Scientist: The target is the regulator protein FrmR, and the site is a helical surface where arginines lie beside small and polar residues. How does a nanobody grip such a mixture while paying to strip water from those charges?

Target: MPHSAEDKQRAITRLRRIRGQAEALERAVEAGSDCAPILQQLAAMRGAVHGLMTDLLDSHVRETLMAQPSAAPQALDETLTLLRSYLK

Starting nanobody: QVKLEESGGGLVQAGGSLRLSCAASGSVSSIRDIGWFRQAPGKEREFVADITWRENIKYYADSVKGRFTIYRDNYKNTVYLQMNSLKPEDTAVYYCNADDKETSGEYWGQGTQVTVSS

Backbone model:
Amino acid sequence: MPHSAEDKQRAITRLRRIRGQAEALERAVEAGSDCAPILQQLAAMRGAVHGLMTDLLDSHVRETLMAQPSAAPQALDETLTLLRSYLK
Amino acid sequence: QVKLEESGGGLVQAGGSLRLSCAASGSVSSIRDIGWFRQAPGKEREFVADITWRENIKYYADSVKGRFTIYRDNYKNTVYLQMNSLKPEDTAVYYCNADDKETSGEYWGQGTQVTVSS
Repeated sequence: MPHSAEDKQRAITRLRRIRGQAEALERAVEAGSDCAPILQQLAAMRGAVHGLMTDLLDSHVRETLMAQPSAAPQALDETLTLLRSYLK
Repeated sequence: QVKLEESGGGLVQAGGSLRLSCAASGSVSSIRDIGWFRQAPGKEREFVADITWRENIKYYADSVKGRFTIYRDNYKNTVYLQMNSLKPEDTAVYYCNADDKETSGEYWGQGTQVTVSS
């Protein structure tokens, strides 16, 4: 998880963008929009989510390495577990 | 790296219109989307609108849907926000923001003030 105030703010900004996209998509579905535009909107939203995941993983790995890997072996295991979960 | 420059803010009376511009330069091929956020004094920065760089898919917050239009100039790396039927509650600093598909960083413009008088 992001630990600095700056990293937390970036994550919140991306979440607010994703929330706005999800709300717009909900309105498009309710309005009976065609399937192809809905799928395009979903694909774009998936990209935004993927960007957030990448940013959070980068922050977590950097913080784990800065805290000395030998001092926190469980933190390394948690990082690898997160990476494996996103690859599957 | 991507650099963003906003322009087009100003003072306008309620019911009026403004067009904001966000010119992107640098590594623009890595942009996933560009959007607009706004922040009124004492409030959190809130989402306004977004456009995806390649797909040209547009999203709007409920508070601006039907009044604001986001679009991109095909010949320029510039995203516009056309703001019509402006209300005093639209008063805020408007920030352009780009999300990059290849970096963990985010890119912000300097902000442009929009003031809507009653």

Colleague: Every structure and binding outcome here is a prediction, with nothing measured. Numbering runs sequentially along each chain, without an antibody scheme.

Scientist: The first trial is D33F, in the binder's CDR1. The starting design has no reliable pose, so the aspartate's contacts are unknown.

Colleague: It is expected to help. F33 rests against target R17, Q21, A44 and A48, probably covering the small alanines with its ring. This becomes the template, the best design so far.

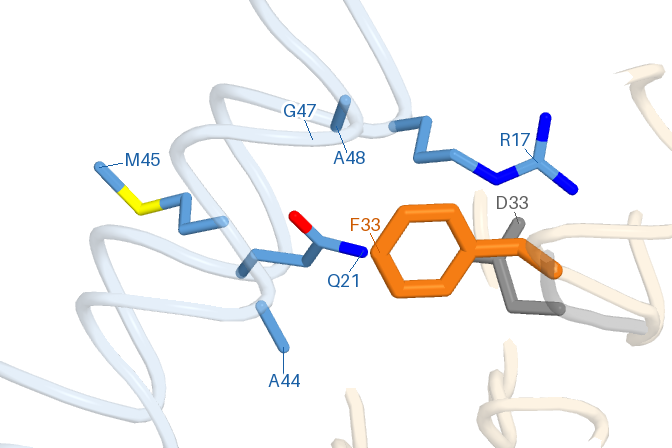
D33F near target R17, Q21, A44 and A48, with the old side chain gray, the new orange and the target blue. Only one of the repeated predictions is pictured each time, with dashes for its possible hydrogen bonds; a bond that most other predictions lack is treated as absent in the text.

Scientist: What about R32L/T103I? Binder R32 lies against target G47, hydrogen-bonding to its backbone, near the like charge of R14. T103, in CDR3, has no lasting contact.

Colleague: The pair is expected to hurt badly, and the pose becomes uncertain. Losing that hydrogen bond may matter, but either substitution could be responsible.

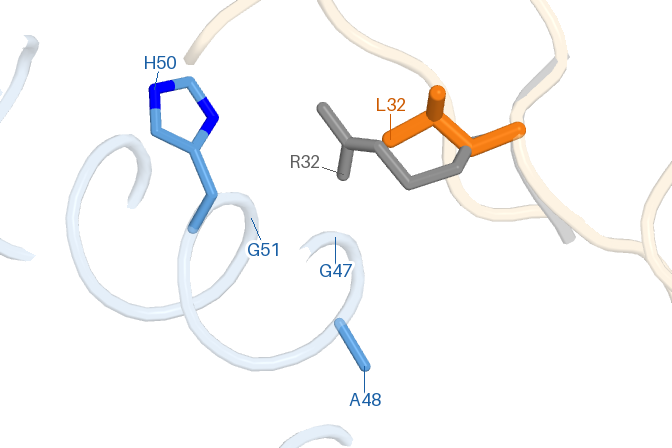
R32L, laid onto the earlier pose, near target G47, A48, H50 and G51.

Scientist: And I57G, in CDR2? The isoleucine sits against target Q40, Q41 and A44.

Colleague: That is expected to hurt. Glycine only grazes Q41, suggesting this patch needs a side chain to cover it.

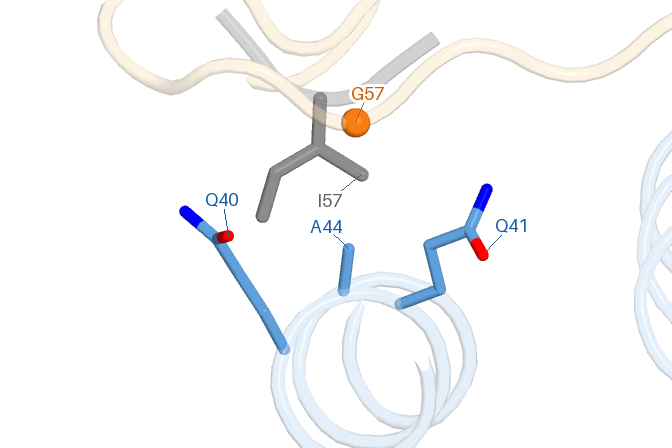
I57G near target Q40, Q41 and A44.

Scientist: Take G35Y/S104N. Binder G35 brushes target R17. S104 hydrogen-bonds to R14 through backbone and also to D58, and touches T54 and D55.

Colleague: Together they are expected to hurt severely, leaving no dependable pose. Tyrosine may not fit in glycine's space, though the two effects are entangled.

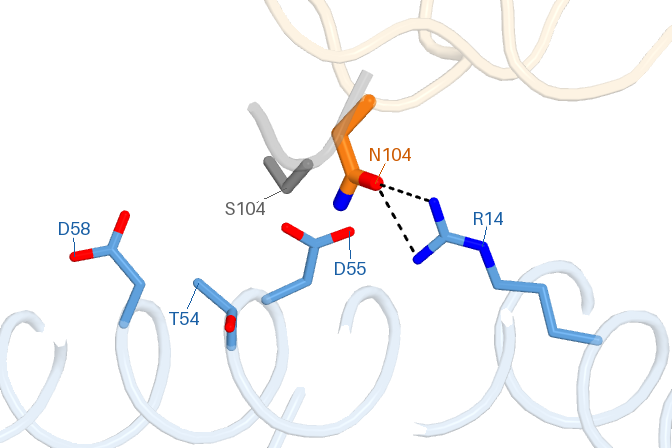
S104N near target R14, T54, D55 and D58.

Scientist: T52M changes a CDR2 threonine that just reaches target A44.

Colleague: Methionine is expected to hurt, and the placement turns uncertain. So slight a contact does not explain why.

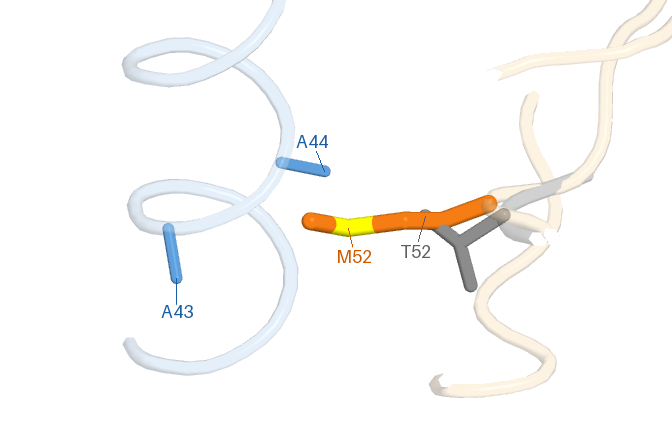
T52M near target A43 and A44.

Scientist: What does F33W do to the ring resting on target R17, Q21, A44 and A48?

Colleague: It is expected to hurt greatly. No convincing pose remains, perhaps because tryptophan is too large for the space.

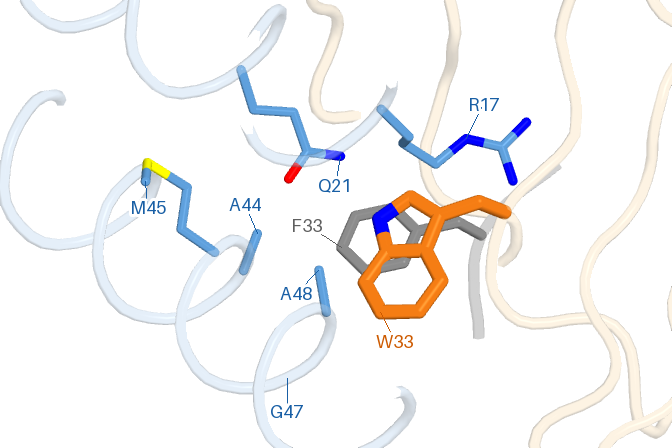
F33W near target R17, Q21, A44 and A48.

Scientist: In CDR3, N97Y replaces an asparagine that hydrogen-bonds to target R17.

Colleague: Expect it to hurt a lot. The complex is no longer well defined; a bulky ring probably cannot reproduce that short polar link.

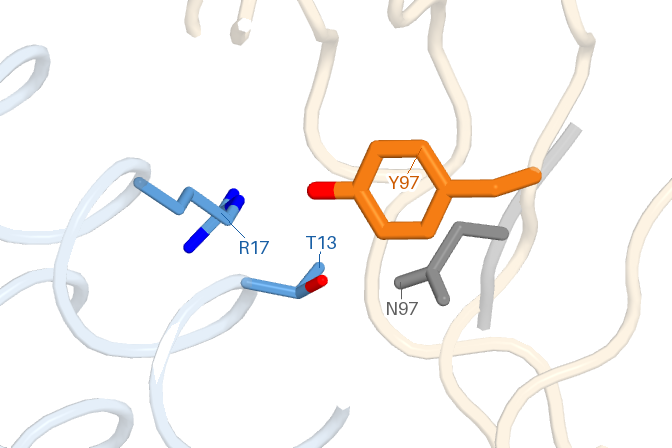
N97Y near target T13 and R17.

Scientist: How about D50Y? This CDR2 aspartate lies against target R17, forms a salt bridge with it and hydrogen-bonds to Q21.

Colleague: The substitution is expected to hurt heavily, with no trustworthy pose. It removes a countercharge for R17 and adds bulk, both plausible costs.

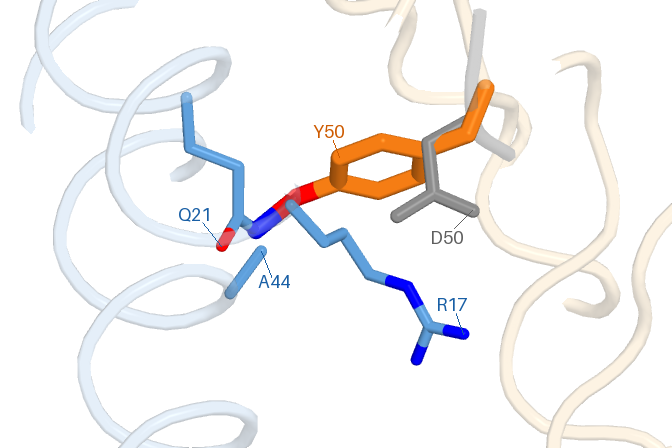
D50Y near target R17, Q21 and A44.

Scientist: Y59R is also in CDR2. The tyrosine covers target Q21, A24 and Q41, with hydrogen bonds to the Q41 and M45 backbones.

Colleague: Arginine is expected to hurt badly, and the pose is unresolved. A flexible cation likely cannot replace a flat ring that both packs and hydrogen-bonds.

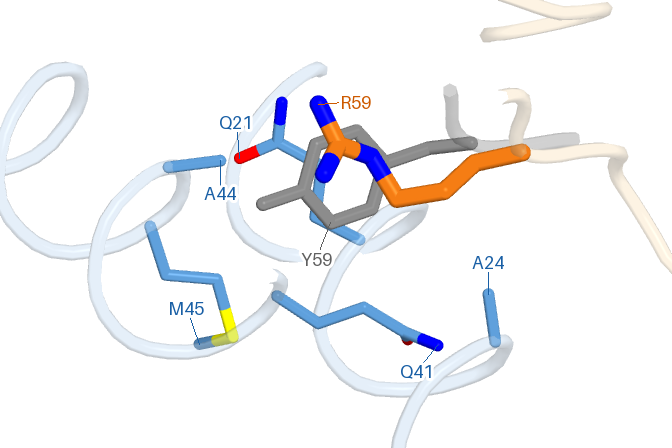
Y59R near target Q21, A24, Q41 and M45.

Scientist: Consider E106L, in CDR3, where the glutamate leans on target R10.

Colleague: This is expected to help greatly. Leucine contacts target R10, T13 and R14. The glutamate had no salt bridge, and a nonpolar group probably suits the arginines' hydrocarbon stems and the threonine's methyl. L106 joins the template.

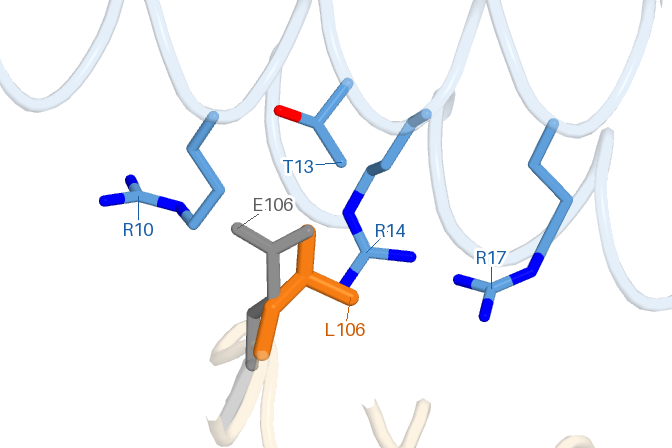
E106L near target R10, T13 and R14.

Scientist: With that template, what about F33D, restoring aspartate where the ring meets target R17, Q21, A44 and A48?

Colleague: The reversal is expected to hurt sharply. D33 forms a salt bridge with R17 but leaves the other three, and binder K58 loses its backbone hydrogen bond to target Q41. Charge pairing apparently cannot repay the lost packing.

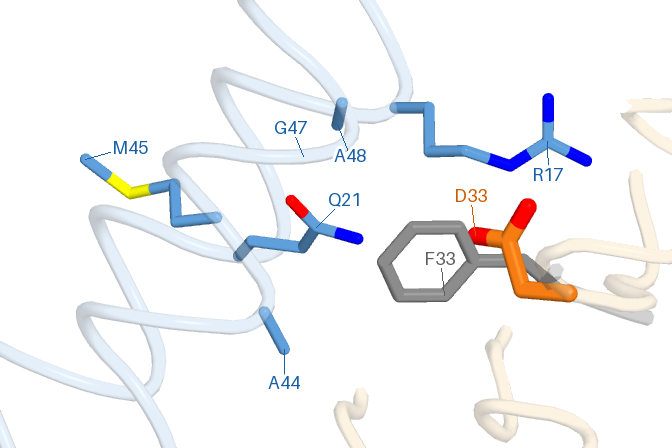
F33D near target R17, Q21, A44 and A48.

Scientist: And G105P/L106Q? Binder G105 makes a backbone hydrogen bond to target R14, while L106 covers R10, T13 and R14.

Colleague: They are expected to hurt. Proline loses that bond and merely skims R10. Glutamine still touches T13 and R14 and hydrogen-bonds to R10's backbone. Either a stiffer loop or added polarity could be the cost.

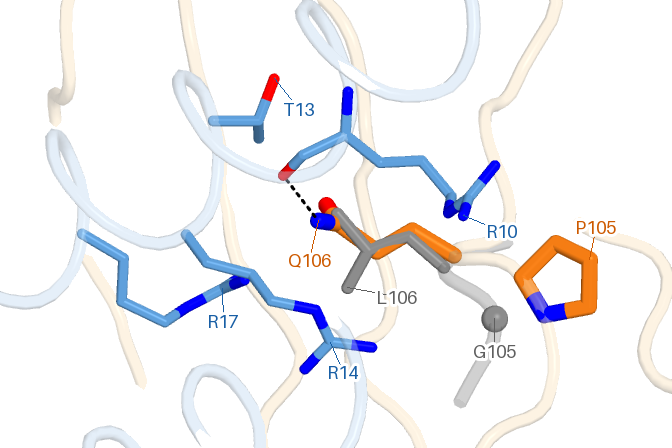
G105P/L106Q near target R10, T13, R14 and R17.

Scientist: Now I57L/S104N. Binder I57 touches target Q40 and Q41. S104 contacts D55 and D58, hydrogen-bonding to D58 and, through backbone, to R14.

Colleague: This pairing is expected to help. L57 keeps both glutamines. N104 retains the R14 bond, trades the aspartates for G51 and T54, and hydrogen-bonds to G51's backbone. Binder Y59 also reaches target M45, though R32 loses its hydrogen bond. The fit may be snugger, but neither substitution earns credit alone. Both enter the template, which casts suspicion on G35Y in the earlier pairing.

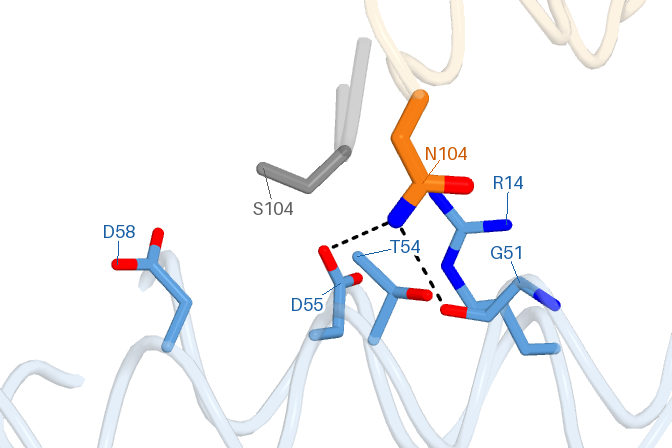
S104N near target R14, G51, T54, D55 and D58.

Scientist: F33R puts a long, charged side chain where the ring contacts target R17, Q21, A44 and A48.

Colleague: It is expected to hurt considerably. R33 touches R17 and hydrogen-bonds to A44's backbone, but the wider packing goes, as does binder D50's bond to target Q21. A cation beside R17 probably adds to the penalty.

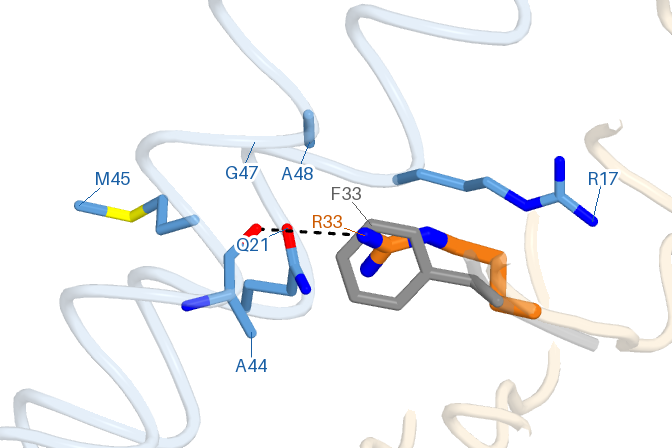
F33R near target R17, Q21, A44 and A48.

Scientist: What of F33D/N104S? Binder F33 has those same partners, and N104 engages target R14, G51 and T54.

Colleague: Reverting both is expected to hurt a great deal. D33 again pairs with R17, and S104 keeps only the R14 bond. F33D was costly alone, so the serine's share is unclear.

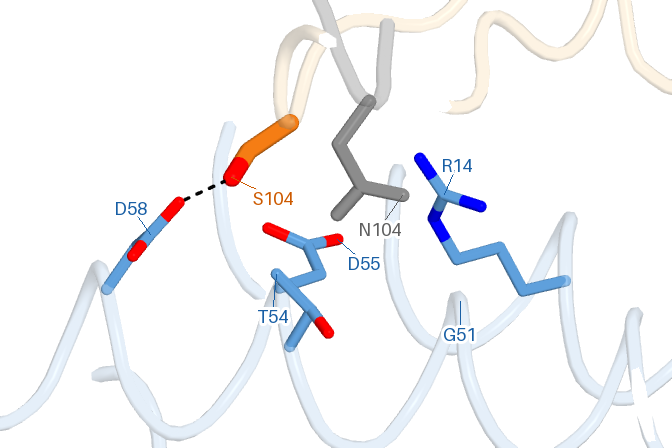
N104S near target R14, G51, T54, D55 and D58.

Scientist: Then R32S/Y59L. Binder R32 touches target G47, close to R14. Y59 spans Q21, A24, Q41 and M45, hydrogen-bonding to Q41's backbone.

Colleague: These are expected to hurt severely, and no reliable placement emerges. Leucine lacks tyrosine's ring and hydroxyl, a plausible cause, though R32S may contribute.

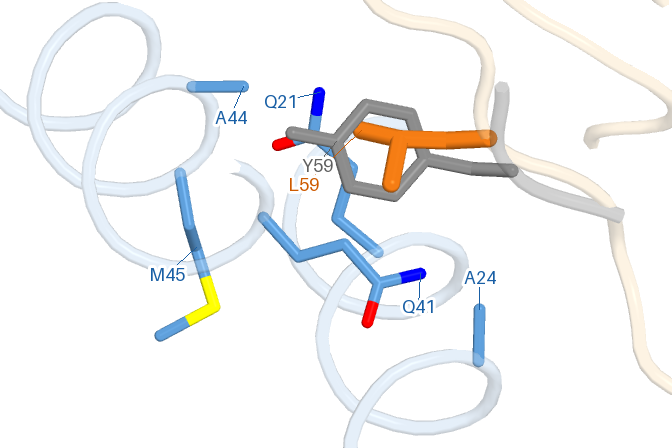
Y59L near target Q21, A24, Q41 and M45.

Scientist: And F33S, putting a small polar residue in place of the ring on target R17, Q21, A44 and A48?

Colleague: Serine is expected to hurt markedly. It only hydrogen-bonds to R17, the pose shifts, and binder E44 loses its salt bridge with target R16. The ring seems to help seat the whole nanobody.

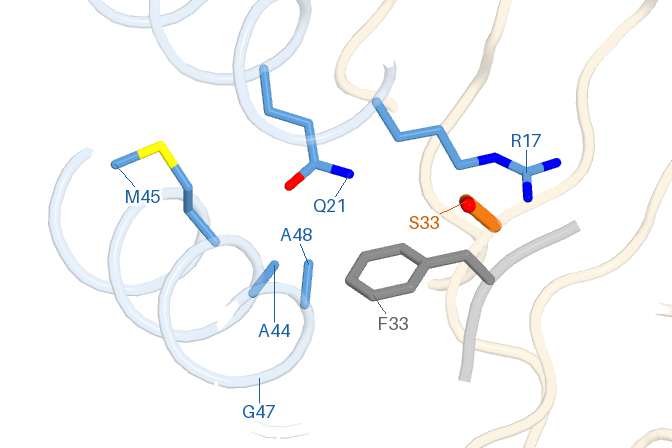
F33S near target R17, Q21, A44 and A48.

Scientist: Which design comes out best overall?

Colleague: The one carrying D33F/I57L/S104N/E106L. It is expected to bind far better than the start, and its interface is predicted with confidence.

Final nanobody: QVKLEESGGGLVQAGGSLRLSCAASGSVSSIRFIGWFRQAPGKEREFVADITWRENLKYYADSVKGRFTIYRDNYKNTVYLQMNSLKPEDTAVYYCNADDKETNGLYWGQGTQVTVSS

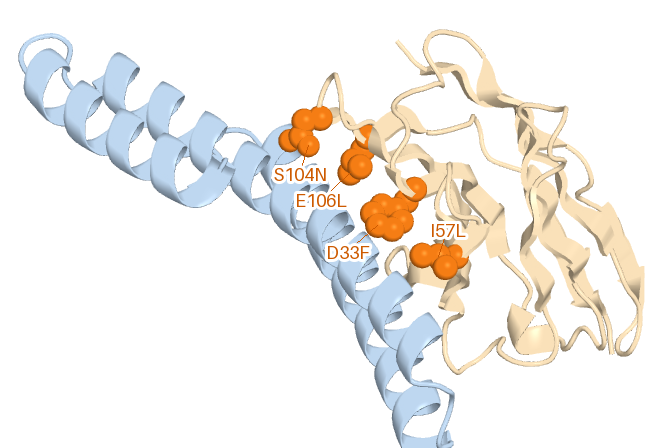
The final complex, with the target pale blue, the binder pale orange and side chains differing from the start as orange spheres.

Scientist: So what does this target want from a binder?

Colleague: The predictions favor phenylalanine at binder position 33, over target R17, Q21, A44 and A48; tryptophan, serine and charged replacements all fare much worse. They favor leucine at 106, against target R10, T13 and R14. Around target R17, they favor keeping the binder's compact polar D50 and N97. Along the patch around target Q41, they favor tyrosine at 59 and an aliphatic side chain at 57, with leucine there supported only alongside N104.

The modelled interface also includes salt bridges from binder E44, D62 and D99 to target R16, R27 and R14, respectively, though no trial tests them. The predictions argue against bulky rings at binder positions 50 and 97, and perhaps 35, against methionine at 52, and against giving up broad packing for a single charge pair.